Minibinder design against a MarR family regulator

The target was a MarR family transcriptional regulator from Pseudomonadota.

Target sequence: MQQFSNQEIAELKSRVDQIHDLLASRGDAVPPAAPRPAAAAQGDASPKPALLDQVSFSIQMRRMRRSHFGSAELSGPVWDMMLDLMLANTHGRSLSASDLATGAAVPLSSGLRMIAALERLGLVRRSIDERDRRRTIVRLTDDGIERMASYFEKIDAAWQNSRPLAA

Starting binder sequence: MTLEEFLEEIFDKFDSIYEKNHHKNPSLGKDLLIQLILKKQRMQASKAFSEEEKREIEKGFDEYEKRFRRKIASN

The two are predicted to dock like this:
Amino acid sequence: MQQFSNQEIAELKSRVDQIHDLLASRGDAVPPAAPRPAAAAQGDASPKPALLDQVSFSIQMRRMRRSHFGSAELSGPVWDMMLDLMLANTHGRSLSASDLATGAAVPLSSGLRMIAALERLGLVRRSIDERDRRRTIVRLTDDGIERMASYFEKIDAAWQNSRPLAA
Amino acid sequence: MTLEEFLEEIFDKFDSIYEKNHHKNPSLGKDLLIQLILKKQRMQASKAFSEEEKREIEKGFDEYEKRFRRKIASN
Repeated sequence: MQQFSNQEIAELKSRVDQIHDLLASRGDAVPPAAPRPAAAAQGDASPKPALLDQVSFSIQMRRMRRSHFGSAELSGPVWDMMLDLMLANTHGRSLSASDLATGAAVPLSSGLRMIAALERLGLVRRSIDERDRRRTIVRLTDDGIERMASYFEKIDAAWQNSRPLAA
Repeated sequence: MTLEEFLEEIFDKFDSIYEKNHHKNPSLGKDLLIQLILKKQRMQASKAFSEEEKREIEKGFDEYEKRFRRKIASN
């Protein structure tokens, strides 16, 4: 069941269209090979690039995760699991609990507890392979997919806001 | 600015973010991979690009993704 994908797709297209508008604007202003010293000479020393500062970047990413996912502590191995599940989802695949624990570099017992916590948050769903009961399959729920996609939209928007368009 | 130059600026930004931050952010490589995939999808869905430009976008992103995956795997 898809509930927000068409609306979210429209918002994503709008952001890509902003990139195209920048490209078209740069095309209008492209010099015939001679560099434009005035832009470089202005030495825009304003603090607007501060959001790309290495310390600011790390702090911003942690804050955005905490703000976006609420009380869930999605850090370290748990965040690695969510990333692996999202990558697998982009390829139409699922992963076993063993795959997730291996990818997060934790023992299987710790991985199972982390997966159970993610399931309680409604972000993932477990199922048992009926023909191999030793295998537990893990997938993002629809809500998990939507929240991961929305998180990455916030990251992308933060990058665009931290780099003002020259034109 | 050409489309090729625009794509190179995007990829240079991904490289810069990764090189500067991955030591303190162990999951950053995977995070950036997903971001790269989603950005490609957003550009492919845009009506602002011609079909020829979309082919160039796909080729550029696919080539860069292969390089980036090798880089993060080596760490």

All structures and effects described here were computed rather than measured, with each outcome resting on a prediction of the interface.

The R42M variant ranked far worse than the starting design and was dropped. R42, on the binder's second helix, had lain against target D156 and formed a salt bridge with it. Methionine is long but uncharged, and with it the complex could not be modelled reliably, which suggested that a positive charge mattered here.

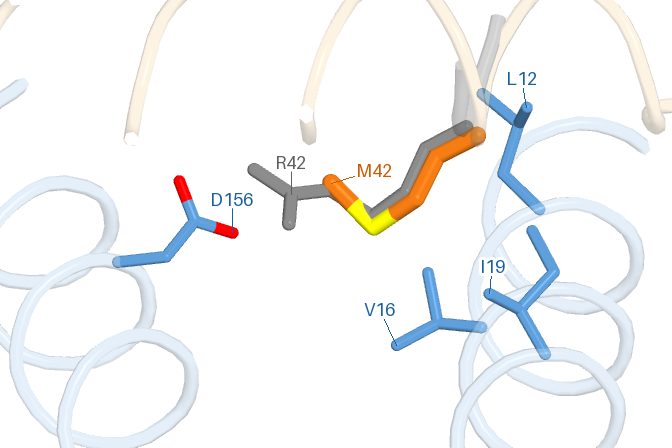
R42M near target D156, with the old side chain in gray, the new one in orange and target residues in blue. Only one of the repeated predictions is pictured each time, with dashes for its possible hydrogen bonds; the text follows the consensus of the predictions, so the two can differ.

N21H, on the first helix, was predicted to boost binding, and the variant became the working design. Both asparagine and histidine rested against target F57, so the contacts alone did not explain the gain. The histidine ring may have suited that aromatic surface better, though the binder also shifted.

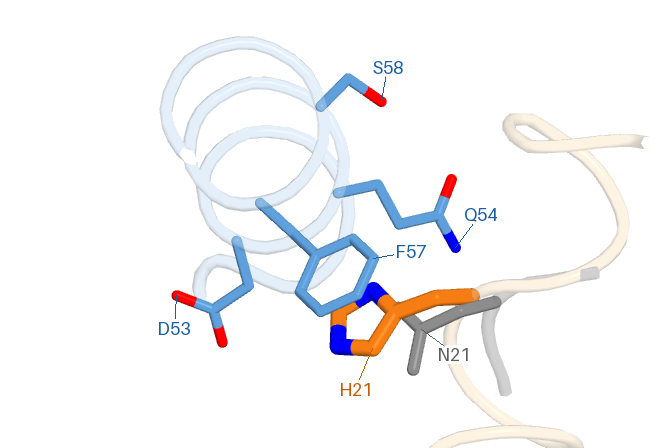
N21H with target D53, Q54, F57 and S58.

K20R and D31E together ranked better, and both were kept. On the first helix, R20 retained the lysine's salt bridge to target D53 and added hydrogen bonds involving the backbone with target Q54 and A167. On the second helix, D31 had rested on target F152, whereas E31 formed a salt bridge with R65, hydrogen-bonded to W79 and lay against W79 and L83. Glutamate's extra carbon plausibly brought these polar partners within reach, but neither change was tested alone.

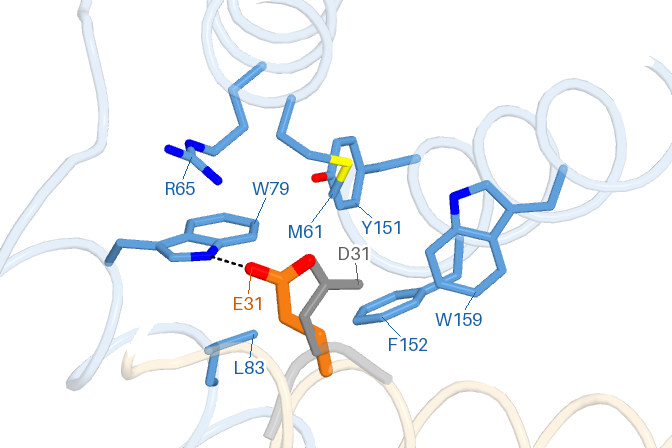
D31E with target R65, W79, L83 and F152.

Combining E9I on the first helix with S46Q in a loop left the ranking about level, and neither was adopted. The binder moved, but these positions made no lasting contact with the target before or after, which probably explained the indifference.

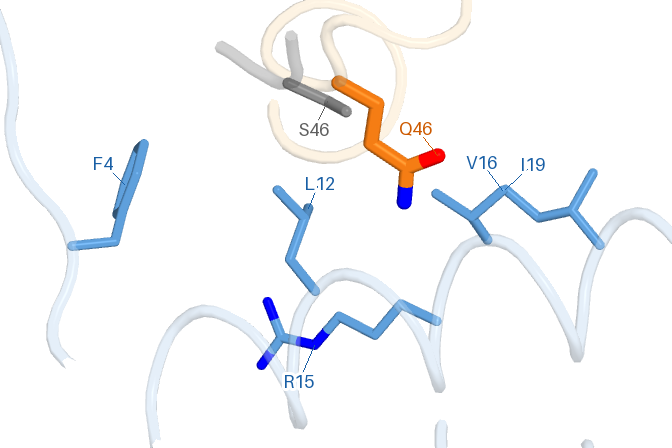
S46Q with target F4, L12, R15, V16 and I19.

With I37A, on the second helix, predicted binding was essentially unchanged, so the working design kept isoleucine. Alanine still touched target T90 as the binder settled into a different position, suggesting that this contact did not need a bulky side chain.

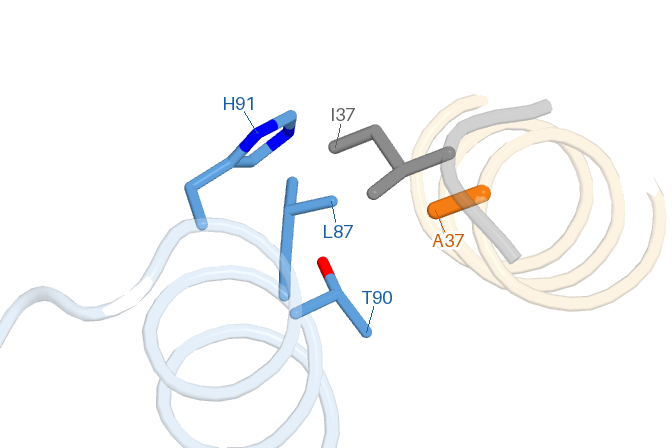
I37A with target L87, T90 and H91.

The variant carrying K13R and L32Y ranked worse and was set aside. K13, on the first helix, had only grazed target W159, S162 and R163. Arginine lay against W159 but brought its positive charge close to that of R163. On the second helix, L32 had sat against target W159, while the larger tyrosine lost that contact and merely brushed F57. Charge repulsion, lost hydrophobic packing or both could have been responsible.

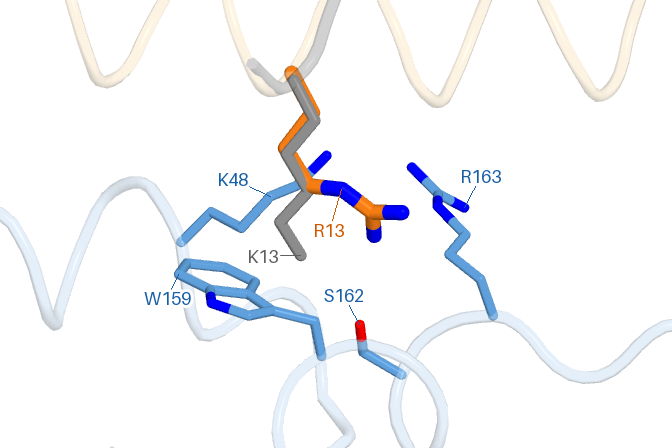
K13R with target W159, S162 and R163, the old binder superimposed on the new pose.

K39E was predicted to diminish binding and was not kept. K39, on the second helix, had formed a salt bridge with target D156, and glutamate put a negative charge beside that aspartate instead. Turning attraction into repulsion probably outweighed the contacts that binder E31 gained with target Y151 and F152.

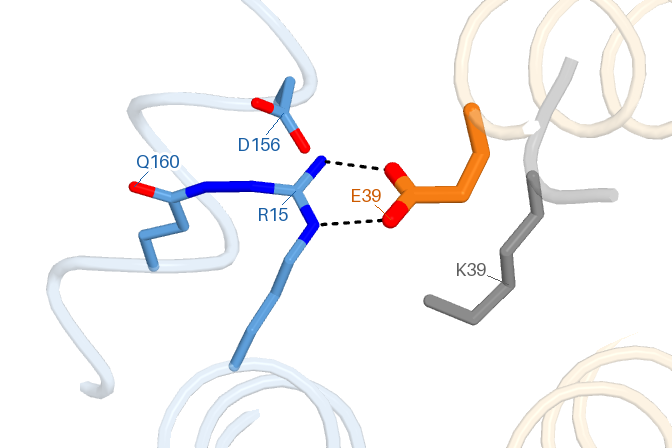
K39E with target R15, D156 and Q160.

R42K ranked about the same as the working design, which retained arginine. In that design's model, R42 only skimmed target E153 and D156, while lysine made a salt bridge with D156 in a shifted pose. Set beside the methionine result, this suggested that either positive side chain could serve at this acidic patch.

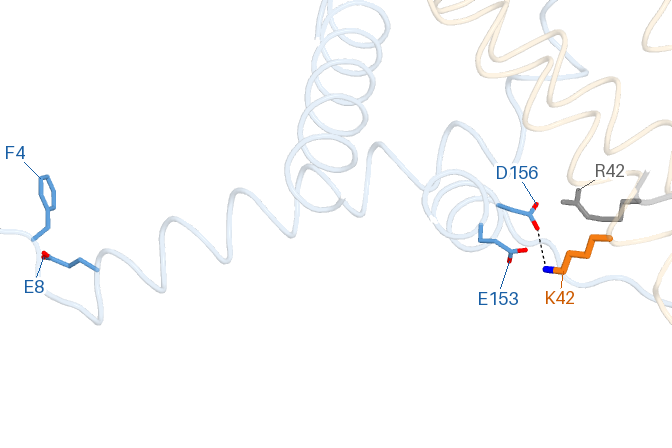
R42K with target E153 and D156.

Predicted binding was far weaker with K30L and Q35E, both on the second helix, and the pair was discarded. K30 had formed a salt bridge with target D84 and lain against L83, and Q35 had rested on target F152 and hydrogen-bonded to its backbone. The variant yielded no dependable model of the complex. Leucine could not pair with D84, and glutamate added negative charge near an acidic stretch of the target, but the two effects could not be separated.

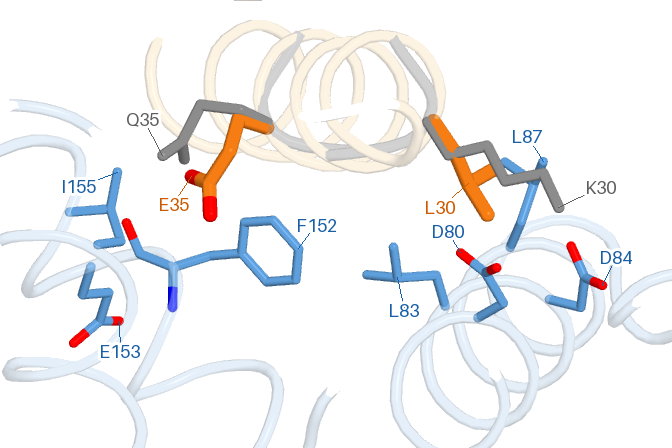
K30L and Q35E with target D80, L83, D84, F152 and E153, the variant overlaid on the earlier design's pose.

L32I ranked better and entered the working design. Isoleucine lay against target W159, as leucine had. The binder shifted, bringing its L28 onto W159 too, while its E31 traded packing against target W79 for packing against F152. The branching of isoleucine may have favored this arrangement around the tryptophan.

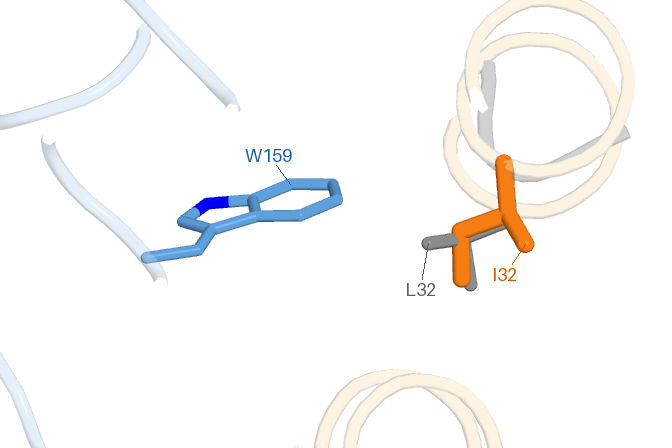
L32I with target W159.

L38V, on the second helix, gave weaker predicted binding, so leucine stayed. L38 had nestled against target M86 and F152, whereas valine only just reached F152. One carbon shorter, it was probably too small to cover this hydrophobic patch.

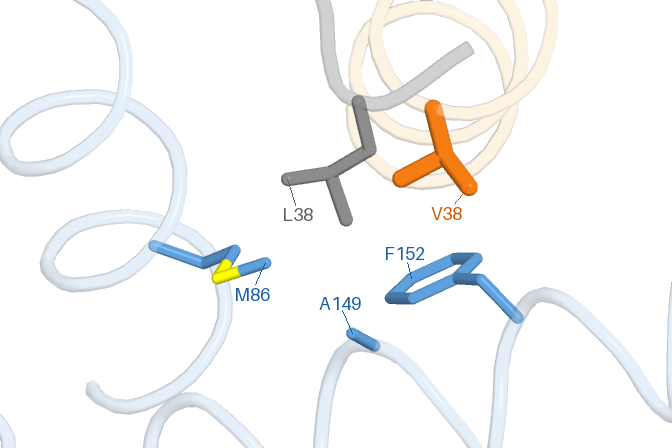
L38V with target M86, A149 and F152.

F6L and E9A, early in the first helix, made no appreciable difference to the ranking and were not carried forward. In the working design's model, F6 had touched target I9 and K13, and E9 had formed a salt bridge with target K13. Neither replacement held a contact. The losses had no evident cost, and these contacts had not been consistent across earlier models, so they were probably incidental.

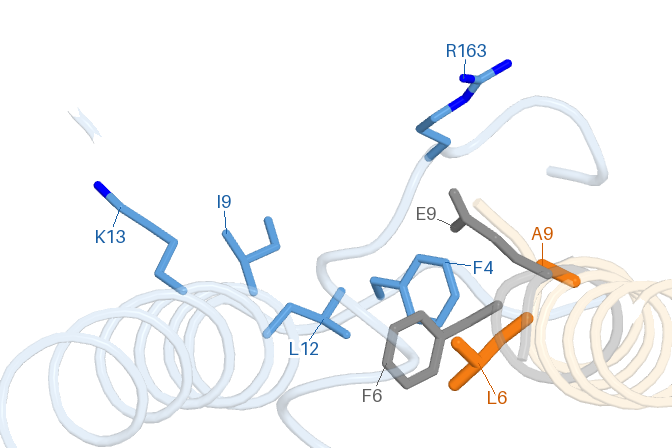
F6L and E9A with target F4, I9, L12 and K13.

F14Y, Q35A and S74A were together predicted to boost binding, and all three joined the working design. On the first helix, Y14 preserved the phenylalanine's contact with target W159 and also lay against and hydrogen-bonded to D156, a role suited to an aromatic ring bearing a hydroxyl. A35 stayed against target D156 but gave up the glutamine's contacts with F152. Position 74, on the third helix, had no regular target partner either way. As the pose adjusted, binder I10 and K13 engaged target Q160, and L38 reached target A149. The tyrosine's hydrogen bond was a plausible contributor, but no change was isolated.

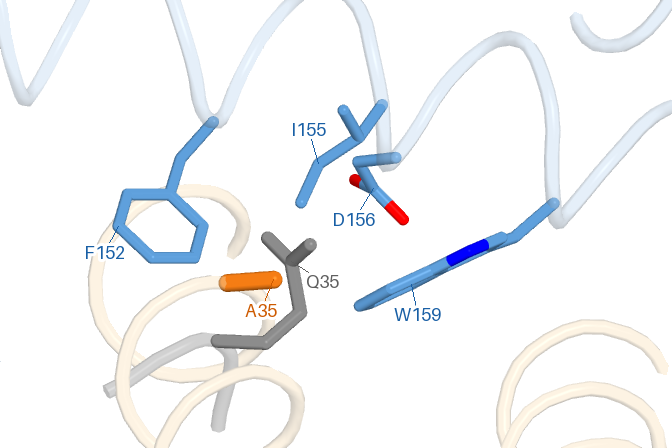
Q35A with target F152, I155, D156 and W159.

K13L with K30D ranked far worse and was rejected. Binder K13 had hydrogen-bonded to the backbone of target Q160 and S162, which a leucine side chain cannot do. K30 had paired with target D84, which aspartate would be expected to repel. No credible binding pose emerged. Both variants that removed K30 had lost the pose, pointing to its salt bridge, although each carried a second change.

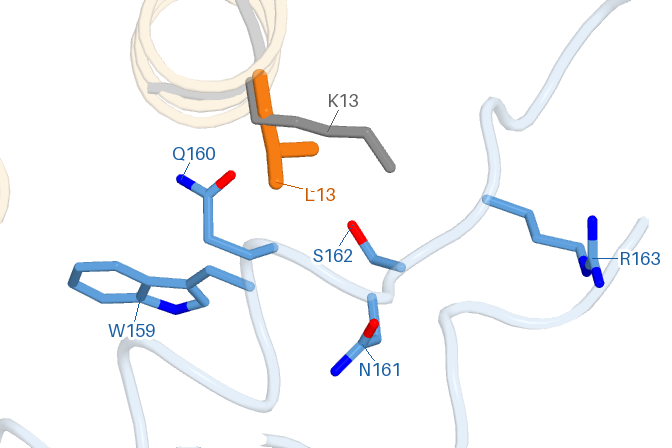
K13L with target W159, Q160, S162 and R163, the variant placed on the earlier design's pose.

Predicted binding was weaker for F6I, E9Q and I17D, all on the first helix, and none was kept. Position 6 had no persistent target contact with either residue, and position 9 only brushed target Q160 in both cases. I17 had sat against target F57 and W159, but aspartate scarcely touched W159 and lost F57. A short, charged side chain on this aromatic surface was the likeliest cause, though it was not tested separately.

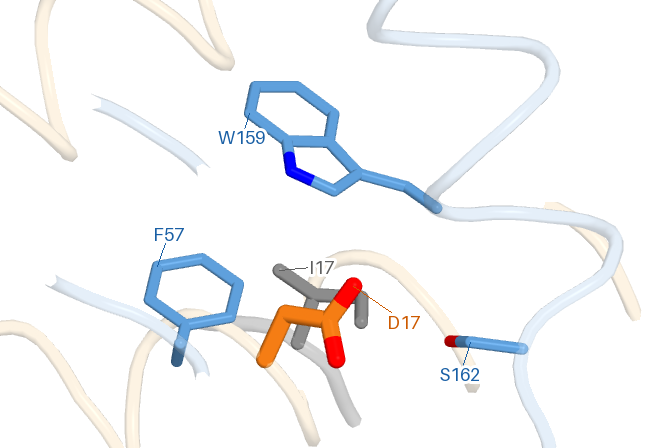
I17D with target F57, W159 and S162.

R20K and K24F, on the first helix, ranked roughly even with the working design, which stayed as it was. R20 had made a backbone hydrogen bond with target Q54 and rested on L165, while lysine only grazed Q54. F24 kept the lysine's contact with target Q54 and added hydrophobic L51. A loss and a gain may have cancelled, or neither may have mattered much.

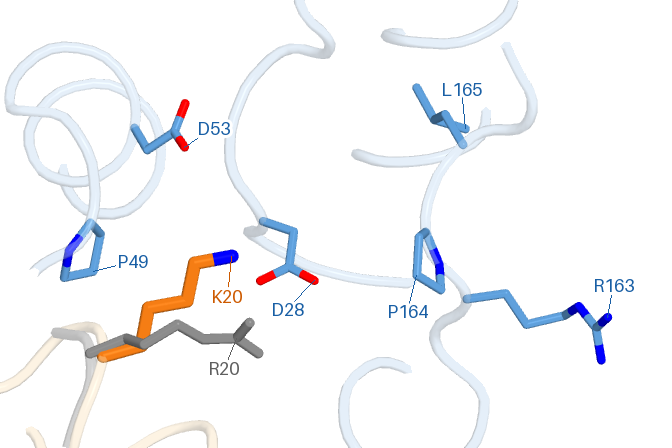
R20K with target P49, D53, R163 and L165.

The best design overall carried F14Y, K20R, N21H, D31E, L32I, Q35A and S74A. It ranked far better than the starting design, and its interface was predicted with confidence.

Final binder sequence: MTLEEFLEEIFDKYDSIYERHHHKNPSLGKEILIALILKKQRMQASKAFSEEEKREIEKGFDEYEKRFRRKIAAN

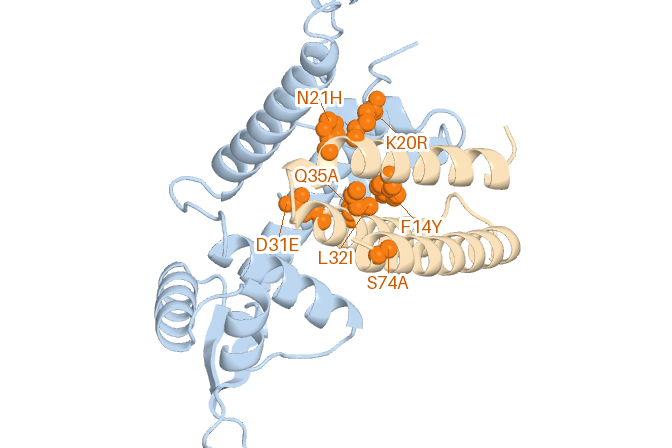
The whole final complex, with the target in pale blue, the binder in pale orange and side chains that differ from the start as orange spheres.

Against this target, the predictions favored a hydrophobic center, supplied by the binder's first two helices, with matched charges around it. Target F57 and W159 were covered by binder Y14, I17, H21, L28 and I32, with histidine preferred to asparagine at 21 and isoleucine to leucine at 32. The target's L83, M86, L87 and F152 surface was met by binder L33, I34 and L38, and position 38 needed the reach of leucine.

The predictions also favored positive side chains facing the target's aspartates: lysine at binder position 39 and arginine or lysine at 42 for D156, and probably lysine at 30 for D84. Binder E31 paired with target R65, Y14 hydrogen-bonded to D156, and K13 met the target backbone at Q160 and S162, though support for these came from combined changes. They argued against an acid at 39, loss of the charge at 42 and a shorter residue at 38, and less certainly against replacing K30, an acid at 17 or a bulky ring at 32. Binder positions 6, 9, 37 and 46 appeared tolerant.